# Substitutions in a nanobody against a phasin domain protein

The starting design is a nanobody modelled with all three binding loops against the helices of its target, a phasin domain-containing protein from Rhodospirillales.

Target sequence: MSDTEVLTPLEEAAFPFLQHAVLLDQARGALAILDKALIQNADLWLRLSEHAALNGAEITGEVMDFINRTATFTAKVAKSLQGEVDNDLIDKLIALNFNMSEAILKGGSPVSG

Starting nanobody: EVQLVESGGGVVQPGGSLRLSCAASGFSSHRIIMYWYRQAAGIERELIASIVLNVFPDYVDSVKGRFTISRDNSENTMYLQMNSLRAEDTGLYYCAAKEYSLFSGAKEYWGQGTLVTVSS

A model of the two together, with the target as the first chain:
């Protein structure tokens, strides 16, 4: 029954980013899982970028630019890391996902942090 | 300063249960992954479970179905409920955390450990 709790719209928006922070942390120990996690996280940011572009009446230009740059960055990382572990880069990706989730839940800026 | 303090270790028979606690203080943000590690004699520490906030628990295969990680965010305390304990679960159990920041990267924190002994 605990799995039947209704998420608020903000929690539904934020939880994928928390999920991906955990996924990326877990994946650093297994190259095949890491490649998949990077691709999935890049897709999450791409979908956010597309959603923001279509529905972003209240999104500032600074936040829109951050989302677009992060989507580009995550896509590039997913392509370039193919089978190599770079823990500093993975930690940066984790931090980006955490910051986005926190910004969604608290109404703050994802660029600060 | 960040502090992690484990408690709840002890001696238990095979098939028994223990509940470990990790009291955490001093974090400056909510961007934290918390972990339980264990270390048997002569072996490197191994990750056994992790959690973000009070959601997204994860486990290694050897403890799935037997151990449950949880977190009380209001008291900033993490728990590990260990059931159906086996002799191979004997070891020193560590609470750990990584706190993330875009500016300073990841900071890693460790407790001192609490001993779990499973013996007949």
């Amino acid at each position: 029954m605990s799995d039947t709790e209704v998420l608020t719209p903000l929690e539904e928006a934020a939880f994928p980013f928390l999920q991906h922070a955990v996924l990326l942390d877990q994946a650093r120990g297994a190259l095949a899982i890491l490649d998949k996690a990077l691709i999935q996280n890049a897709d999450l940011w791409l979908r956010l970028s597309e959603h923001a572009a279509l529905n972003g009446a209240e999104i500032t230009g600074e936040v829109m630019d951050f989302i677009n740059r992060t989507a580009t960055f995550t896509a590039k990382v997913a392509k370039s890391l193919q089978g190599e572990v770079d823990n500093d880069l993975i930690d940066k990706l984790i931090a980006l996902n955490f910051n986005m989730s926190e910004a969604i839940l608290k109404g703050g800026s994802p660029v600060s942090g | 300063e960040v502090q992690l303090v484990e408690s709840g270790g002890g001696v238990v028979q095979p098939g028994g249960s223990l509940r470990l606690s990790c009291a955490a203080s001093g974090f400056s943000s909510h961007r934290i992954i918390m972990y339980w590690y264990r270390q048997a004699a002569g072996i490197e520490r191994e990750l056994i479970a992790s959690i973000v906030l009070n959601v997204f628990p994860d486990y290694v295969d050897s403890v799935k179905g037997r151990f449950t990680i949880s977190r009380d965010n209001s008291e900033n305390t993490m728990y590990l409920q260990m059931n159906s304990l086996r002799a191979e679960d004997t070891g020193l159990y560590y609470c750990a955390a990584k706190e993330y920041s875009l500016f300073s990267g990841a900071k890693e924190y460790w407790g001192q450990g609490t001993l779990v002994t499973v013996s007949s």

Numbering is sequential along each chain. In the nanobody's CDR1, Arg31 and Ile33 rest on target Phe98, and Tyr35 hydrogen-bonds to target Asp25. Its CDR2 residues Val52 and Phe56 cover a nonpolar patch around target Phe15, Leu18 and Val22, while its CDR3 residues Tyr100 and Leu102 lie along the target helix from Asp91 to Asn99.

Every verdict on binding here is computed from a predicted structure, and nothing is measured. Each design is compared with the template, the best design so far.

## Valine in place of Leu102

This substitution is predicted to be neutral. Leucine lies against target Ala95, Leu96 and Asn99, whereas the shorter valine only grazes target Asn99 and Ser112. A new hydrogen bond from binder Tyr100 to target Asp91 may offset the lost packing. The template keeps leucine.

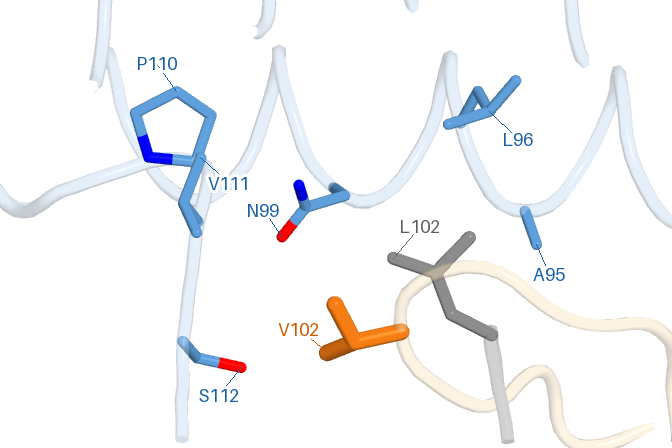
Valine (new, orange) in place of Leu102 (old, gray), with target residues including Ala95, Leu96 and Asn99 in blue. Dashes in these pictures mark polar contacts in a single prediction; some don't hold up in repeat predictions, and the text doesn't count them.

## Methionine in place of both Ile32 and Leu102

The pair comes out level in the prediction and is not kept. Binder position 32 gives up only a faint contact with target Phe98. At 102, methionine, nonpolar like leucine, covers the same target residues.

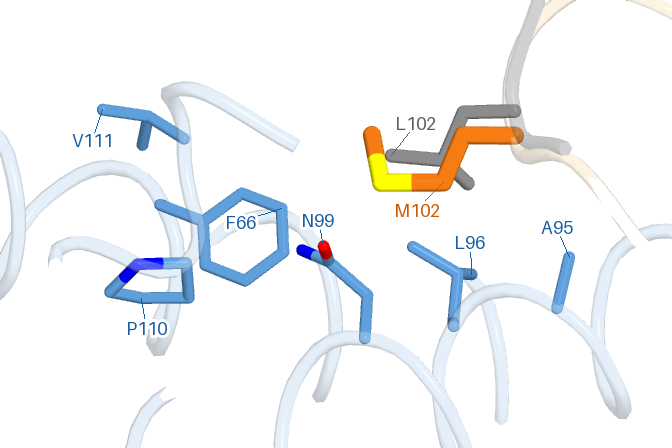
Methionine in place of Leu102, with target Ala95, Leu96 and Asn99.

## Arginine in place of Val55

This design is predicted to bind better and becomes the template. Valine has no lasting contact with the target, while the long, positive arginine forms a salt bridge with target Glu11. The added reach seems to outweigh some packing lost by binder Tyr35, Phe56 and Asp58.

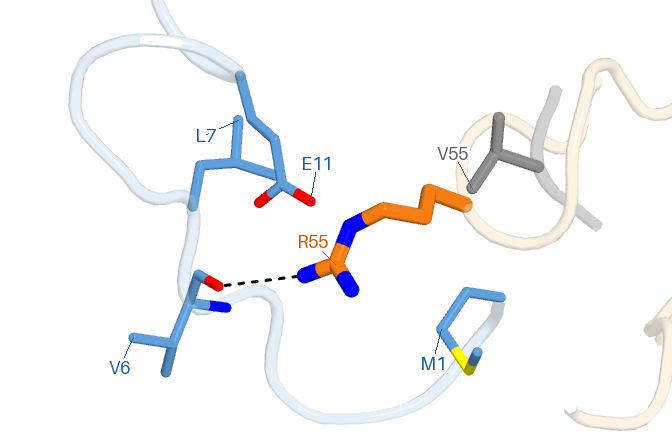
Arginine in place of Val55, with target Leu7 and Glu11.

## Phenylalanine in place of Arg31

Phenylalanine here is predicted to be deleterious. Arginine lies on target Phe98 and makes polar links to target Asn99, Glu102 and Gly113. The variant cannot be placed reliably, so a poor fit of the rigid ring is only a guess.

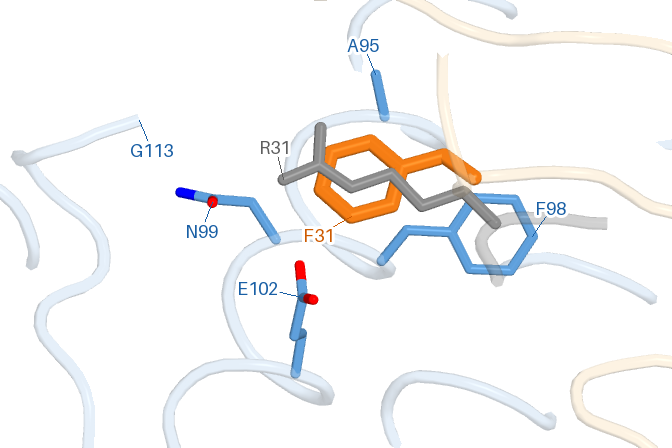
Phenylalanine in place of Arg31, with target Phe98, Asn99 and Glu102.

## Leucine in place of Arg55

With leucine, the design is predicted to bind about as well, and arginine stays. The salt bridge to target Glu11 disappears, but leucine brushes target Leu18, and binder Tyr35 and Phe56 recover their packing. A positive charge therefore appears optional here.

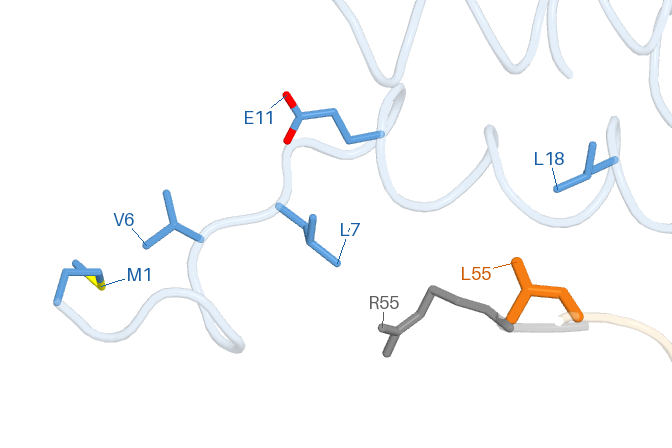
Leucine in place of Arg55, with target Glu11 and Leu18.

## Tyrosine in place of Asp58

This substitution comes out far ahead in the prediction and is carried forward. In the template, aspartate hardly reaches target Gln26, whereas tyrosine packs against it. A broad, uncharged ring probably suits this neutral side chain better than a short carboxylate does. Binder Tyr35, Arg55 and Phe56 also gain packing, although binder Lys98 loses its salt bridge to target Asp25.

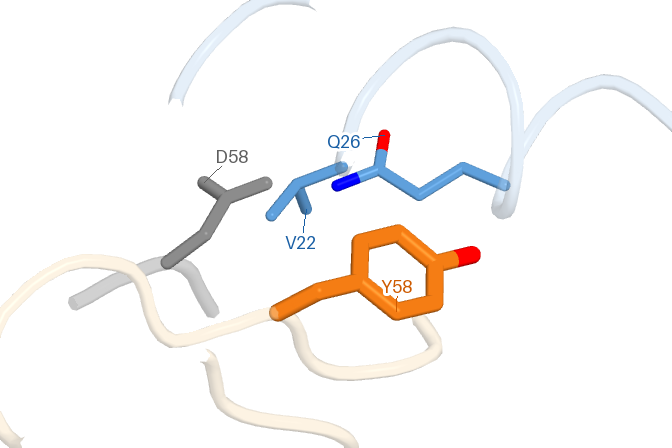
Tyrosine in place of Asp58, with target Val22 and Gln26.

## Threonine in place of both Arg31 and Leu53

Together these give a design predicted to bind worse. Binder Thr31 still touches target Phe98 and Glu102 but cannot form arginine's salt bridge. At 53, the small, polar threonine loses leucine's contact with target Leu18. This design alone cannot show which loss matters.

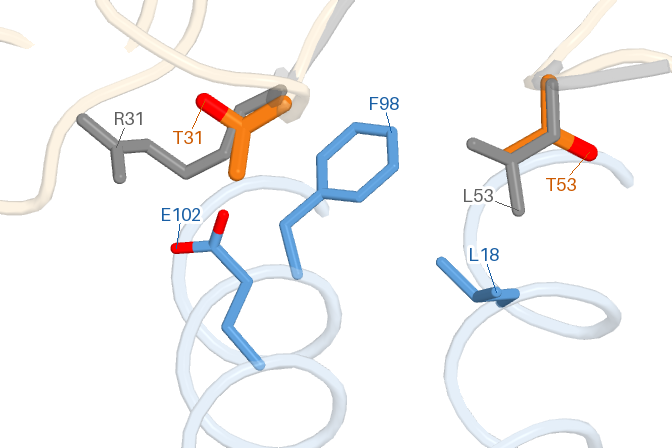
Threonines in place of Arg31 and Leu53, with target Leu18, Phe98 and Glu102.

## Glycine in place of Val52

Glycine comes out behind in the prediction. Valine spans target Val22 and Phe98, linking the two helical stretches of the site. Glycine retains only a trace of contact with target Val22, probably leaving a gap in the nonpolar packing.

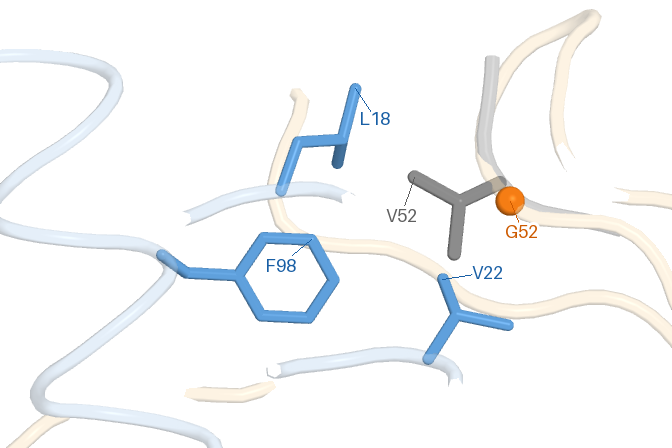
Glycine in place of Val52, with target Leu18, Val22 and Phe98.

## Tyrosine in place of Ile33

This design is predicted to bind far worse. Isoleucine sits centrally, against target Asp25 and Phe98. Tyrosine may be too large for that space, but the variant has no trustworthy modelled arrangement to confirm it.

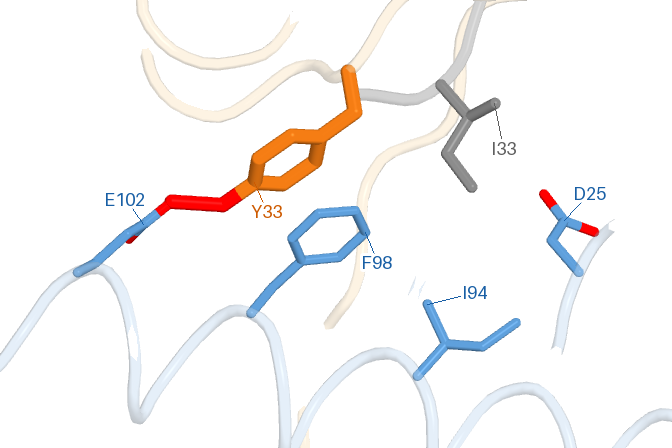
Tyrosine in place of Ile33, with target Asp25, Ile94 and Phe98.

## Glycine in place of Arg31

Removing this side chain is predicted to be neutral, so the template stands. The salt bridge to target Glu102 and most contact with target Phe98 vanish, while binder His30 settles against that glutamate. Arginine thus seems dispensable, which points toward position 53 as the likelier problem in the threonine pair.

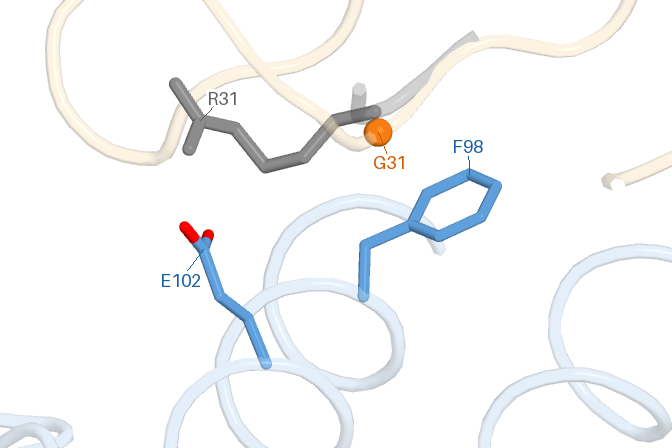
Glycine in place of Arg31, with target Phe98 and Glu102.

## Aspartate in place of Lys98

The charge reversal is predicted to be strongly deleterious. Although close to the positive target Arg28, lysine forms a salt bridge with target Asp91 in this template. Aspartate could be repelled by target Asp25 and Asp91, though the variant's placement is too uncertain to show this.

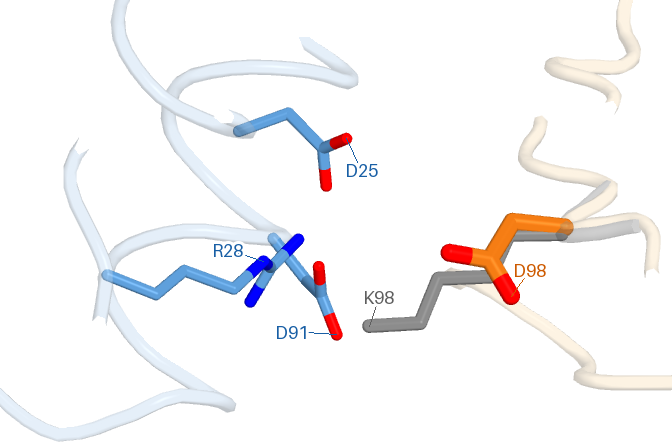
Aspartate in place of Lys98, laid onto the template's pose, with target Asp25, Arg28 and Asp91.

## Methionine in place of Leu53 and proline in place of Ala106

This pair is predicted to be beneficial, and both enter the template. Methionine keeps leucine's contact with target Leu18 and extends to target Phe15. Proline, like alanine, rests on target Asp91. Elsewhere, binder Val52 gains target Leu18, and binder Leu102 gains target Ala95 and a backbone hydrogen bond to target Gly113, while binder Lys98 loses its salt bridge. Wider nonpolar coverage or a stiffer CDR3 could be responsible, but neither substitution is tested alone.

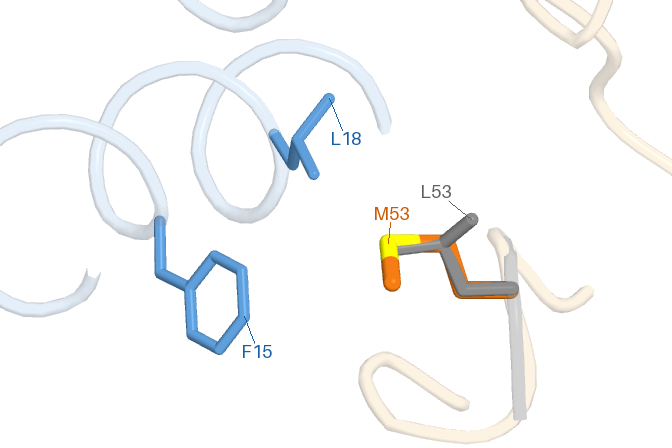
Methionine in place of Leu53, with target Phe15 and Leu18.

## Lysine in place of Tyr100

Lysine comes out far behind in the prediction. Tyrosine lies across target Ile94, Ala95 and Phe98 and hydrogen-bonds to target Arg28 and Asp91. A slender, charged chain probably cannot do both jobs, and the variant finds no dependable position on the target.

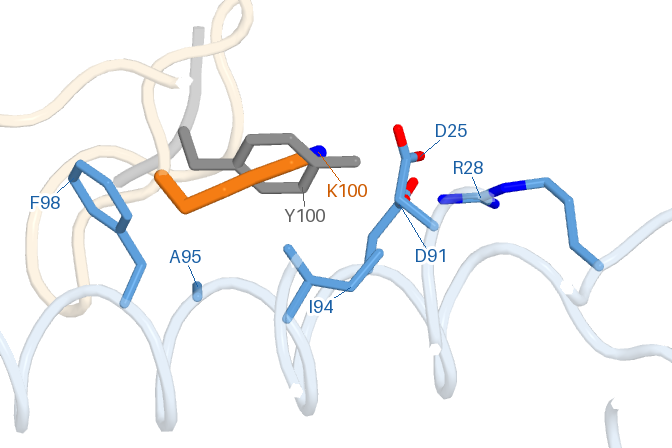
Lysine in place of Tyr100, with target Arg28, Asp91, Ile94 and Phe98.

## Serine in place of Arg55

The serine design is predicted to bind worse. In this template, arginine pairs with target Glu5 and leans on target Phe15, while serine makes no stable contact. Since leucine matches arginine in an earlier template and valine trails it, length may matter more than charge.

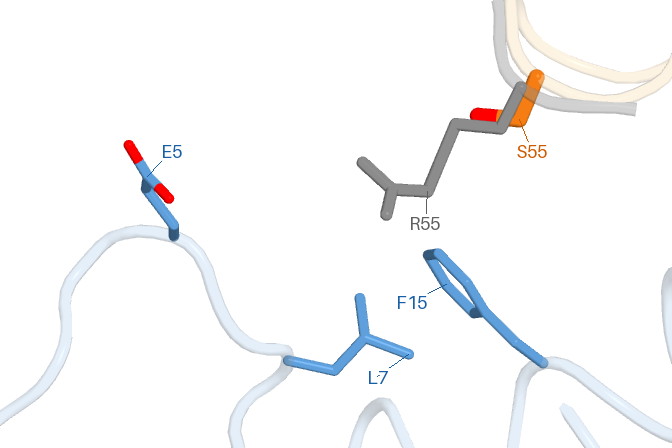
Serine in place of Arg55, with target Glu5, Leu7 and Phe15.

## Arginine in place of His30

Predicted binding is essentially unchanged, and histidine stays. Either side chain merely skims target Phe98. Binder Leu102 loses its backbone hydrogen bond to target Gly113 at no evident cost.

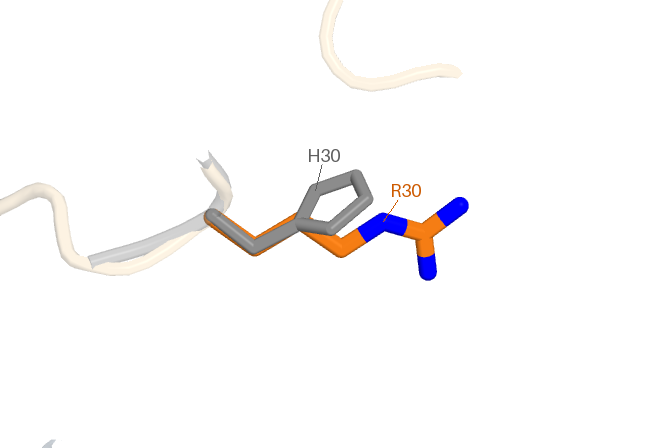
Arginine in place of His30, with no target residue near enough to draw.

## Threonine in place of Ser28

This substitution is predicted to be neutral and is not adopted. Neither residue holds a contact with the target, so the extra methyl group presumably has nothing to act on.

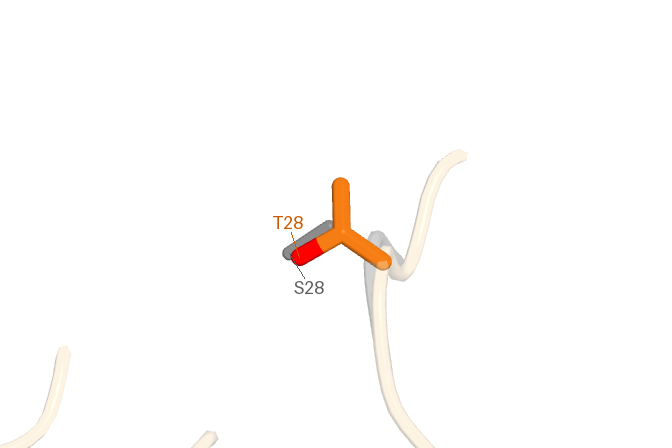
Threonine in place of Ser28, with no target residue close enough to show.

## Tyrosine in place of Pro106

The design is predicted to bind much worse. Tyrosine still meets target Asp91, but binder Leu102 loses its packing against target Ala95 and Leu96 and its backbone bond to target Gly113. Given that alanine and proline are both accommodated, the bulky ring may be shifting the loop.

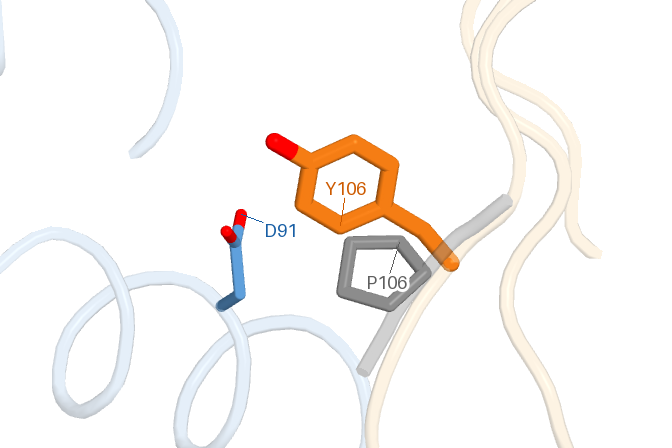
Tyrosine in place of Pro106, with target Asp91.

## The final design and what the target wants

The best design has methionine in place of Leu53, arginine in place of Val55, tyrosine in place of Asp58 and proline in place of Ala106. It is predicted to bind far better than the start, with a confidently modelled interface.

Final nanobody: EVQLVESGGGVVQPGGSLRLSCAASGFSSHRIIMYWYRQAAGIERELIASIVMNRFPYYVDSVKGRFTISRDNSENTMYLQMNSLRAEDTGLYYCAAKEYSLFSGPKEYWGQGTLVTVSS

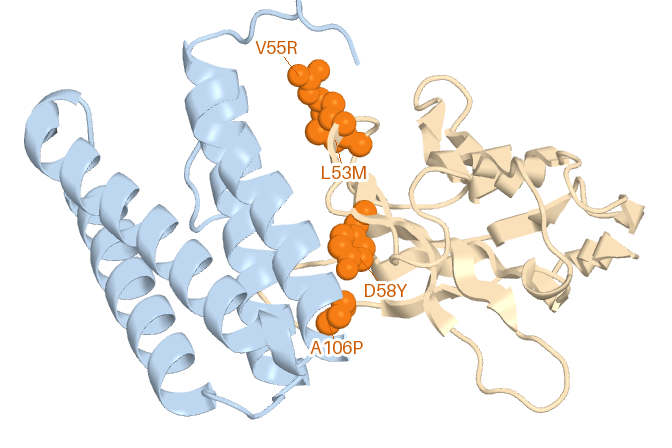
The final complex, with the target pale blue, the binder pale orange and side chains that differ from the start as orange spheres.

The predictions favor a closely fitted, largely nonpolar centre around target Phe98. Binder Ile33 and Val52 supply branched side chains there, and binder Tyr100 adds a ring that can also hydrogen-bond. In CDR2, they favor tyrosine at 58 against target Gln26, a sizeable nonpolar residue at 53 over target Phe15 and Leu18, and a longer side chain such as arginine at 55.

Binder positions 28, 30, 32 and 102 tolerate the substitutions tried, and the salt bridge from binder Arg31 appears optional. The predictions argue against putting large aromatic rings at binder positions 31, 33 or 106, trimming 52 or 55 to very small residues, exchanging the ring at 100 for lysine, and placing a negative charge at 98 near the target's aspartates.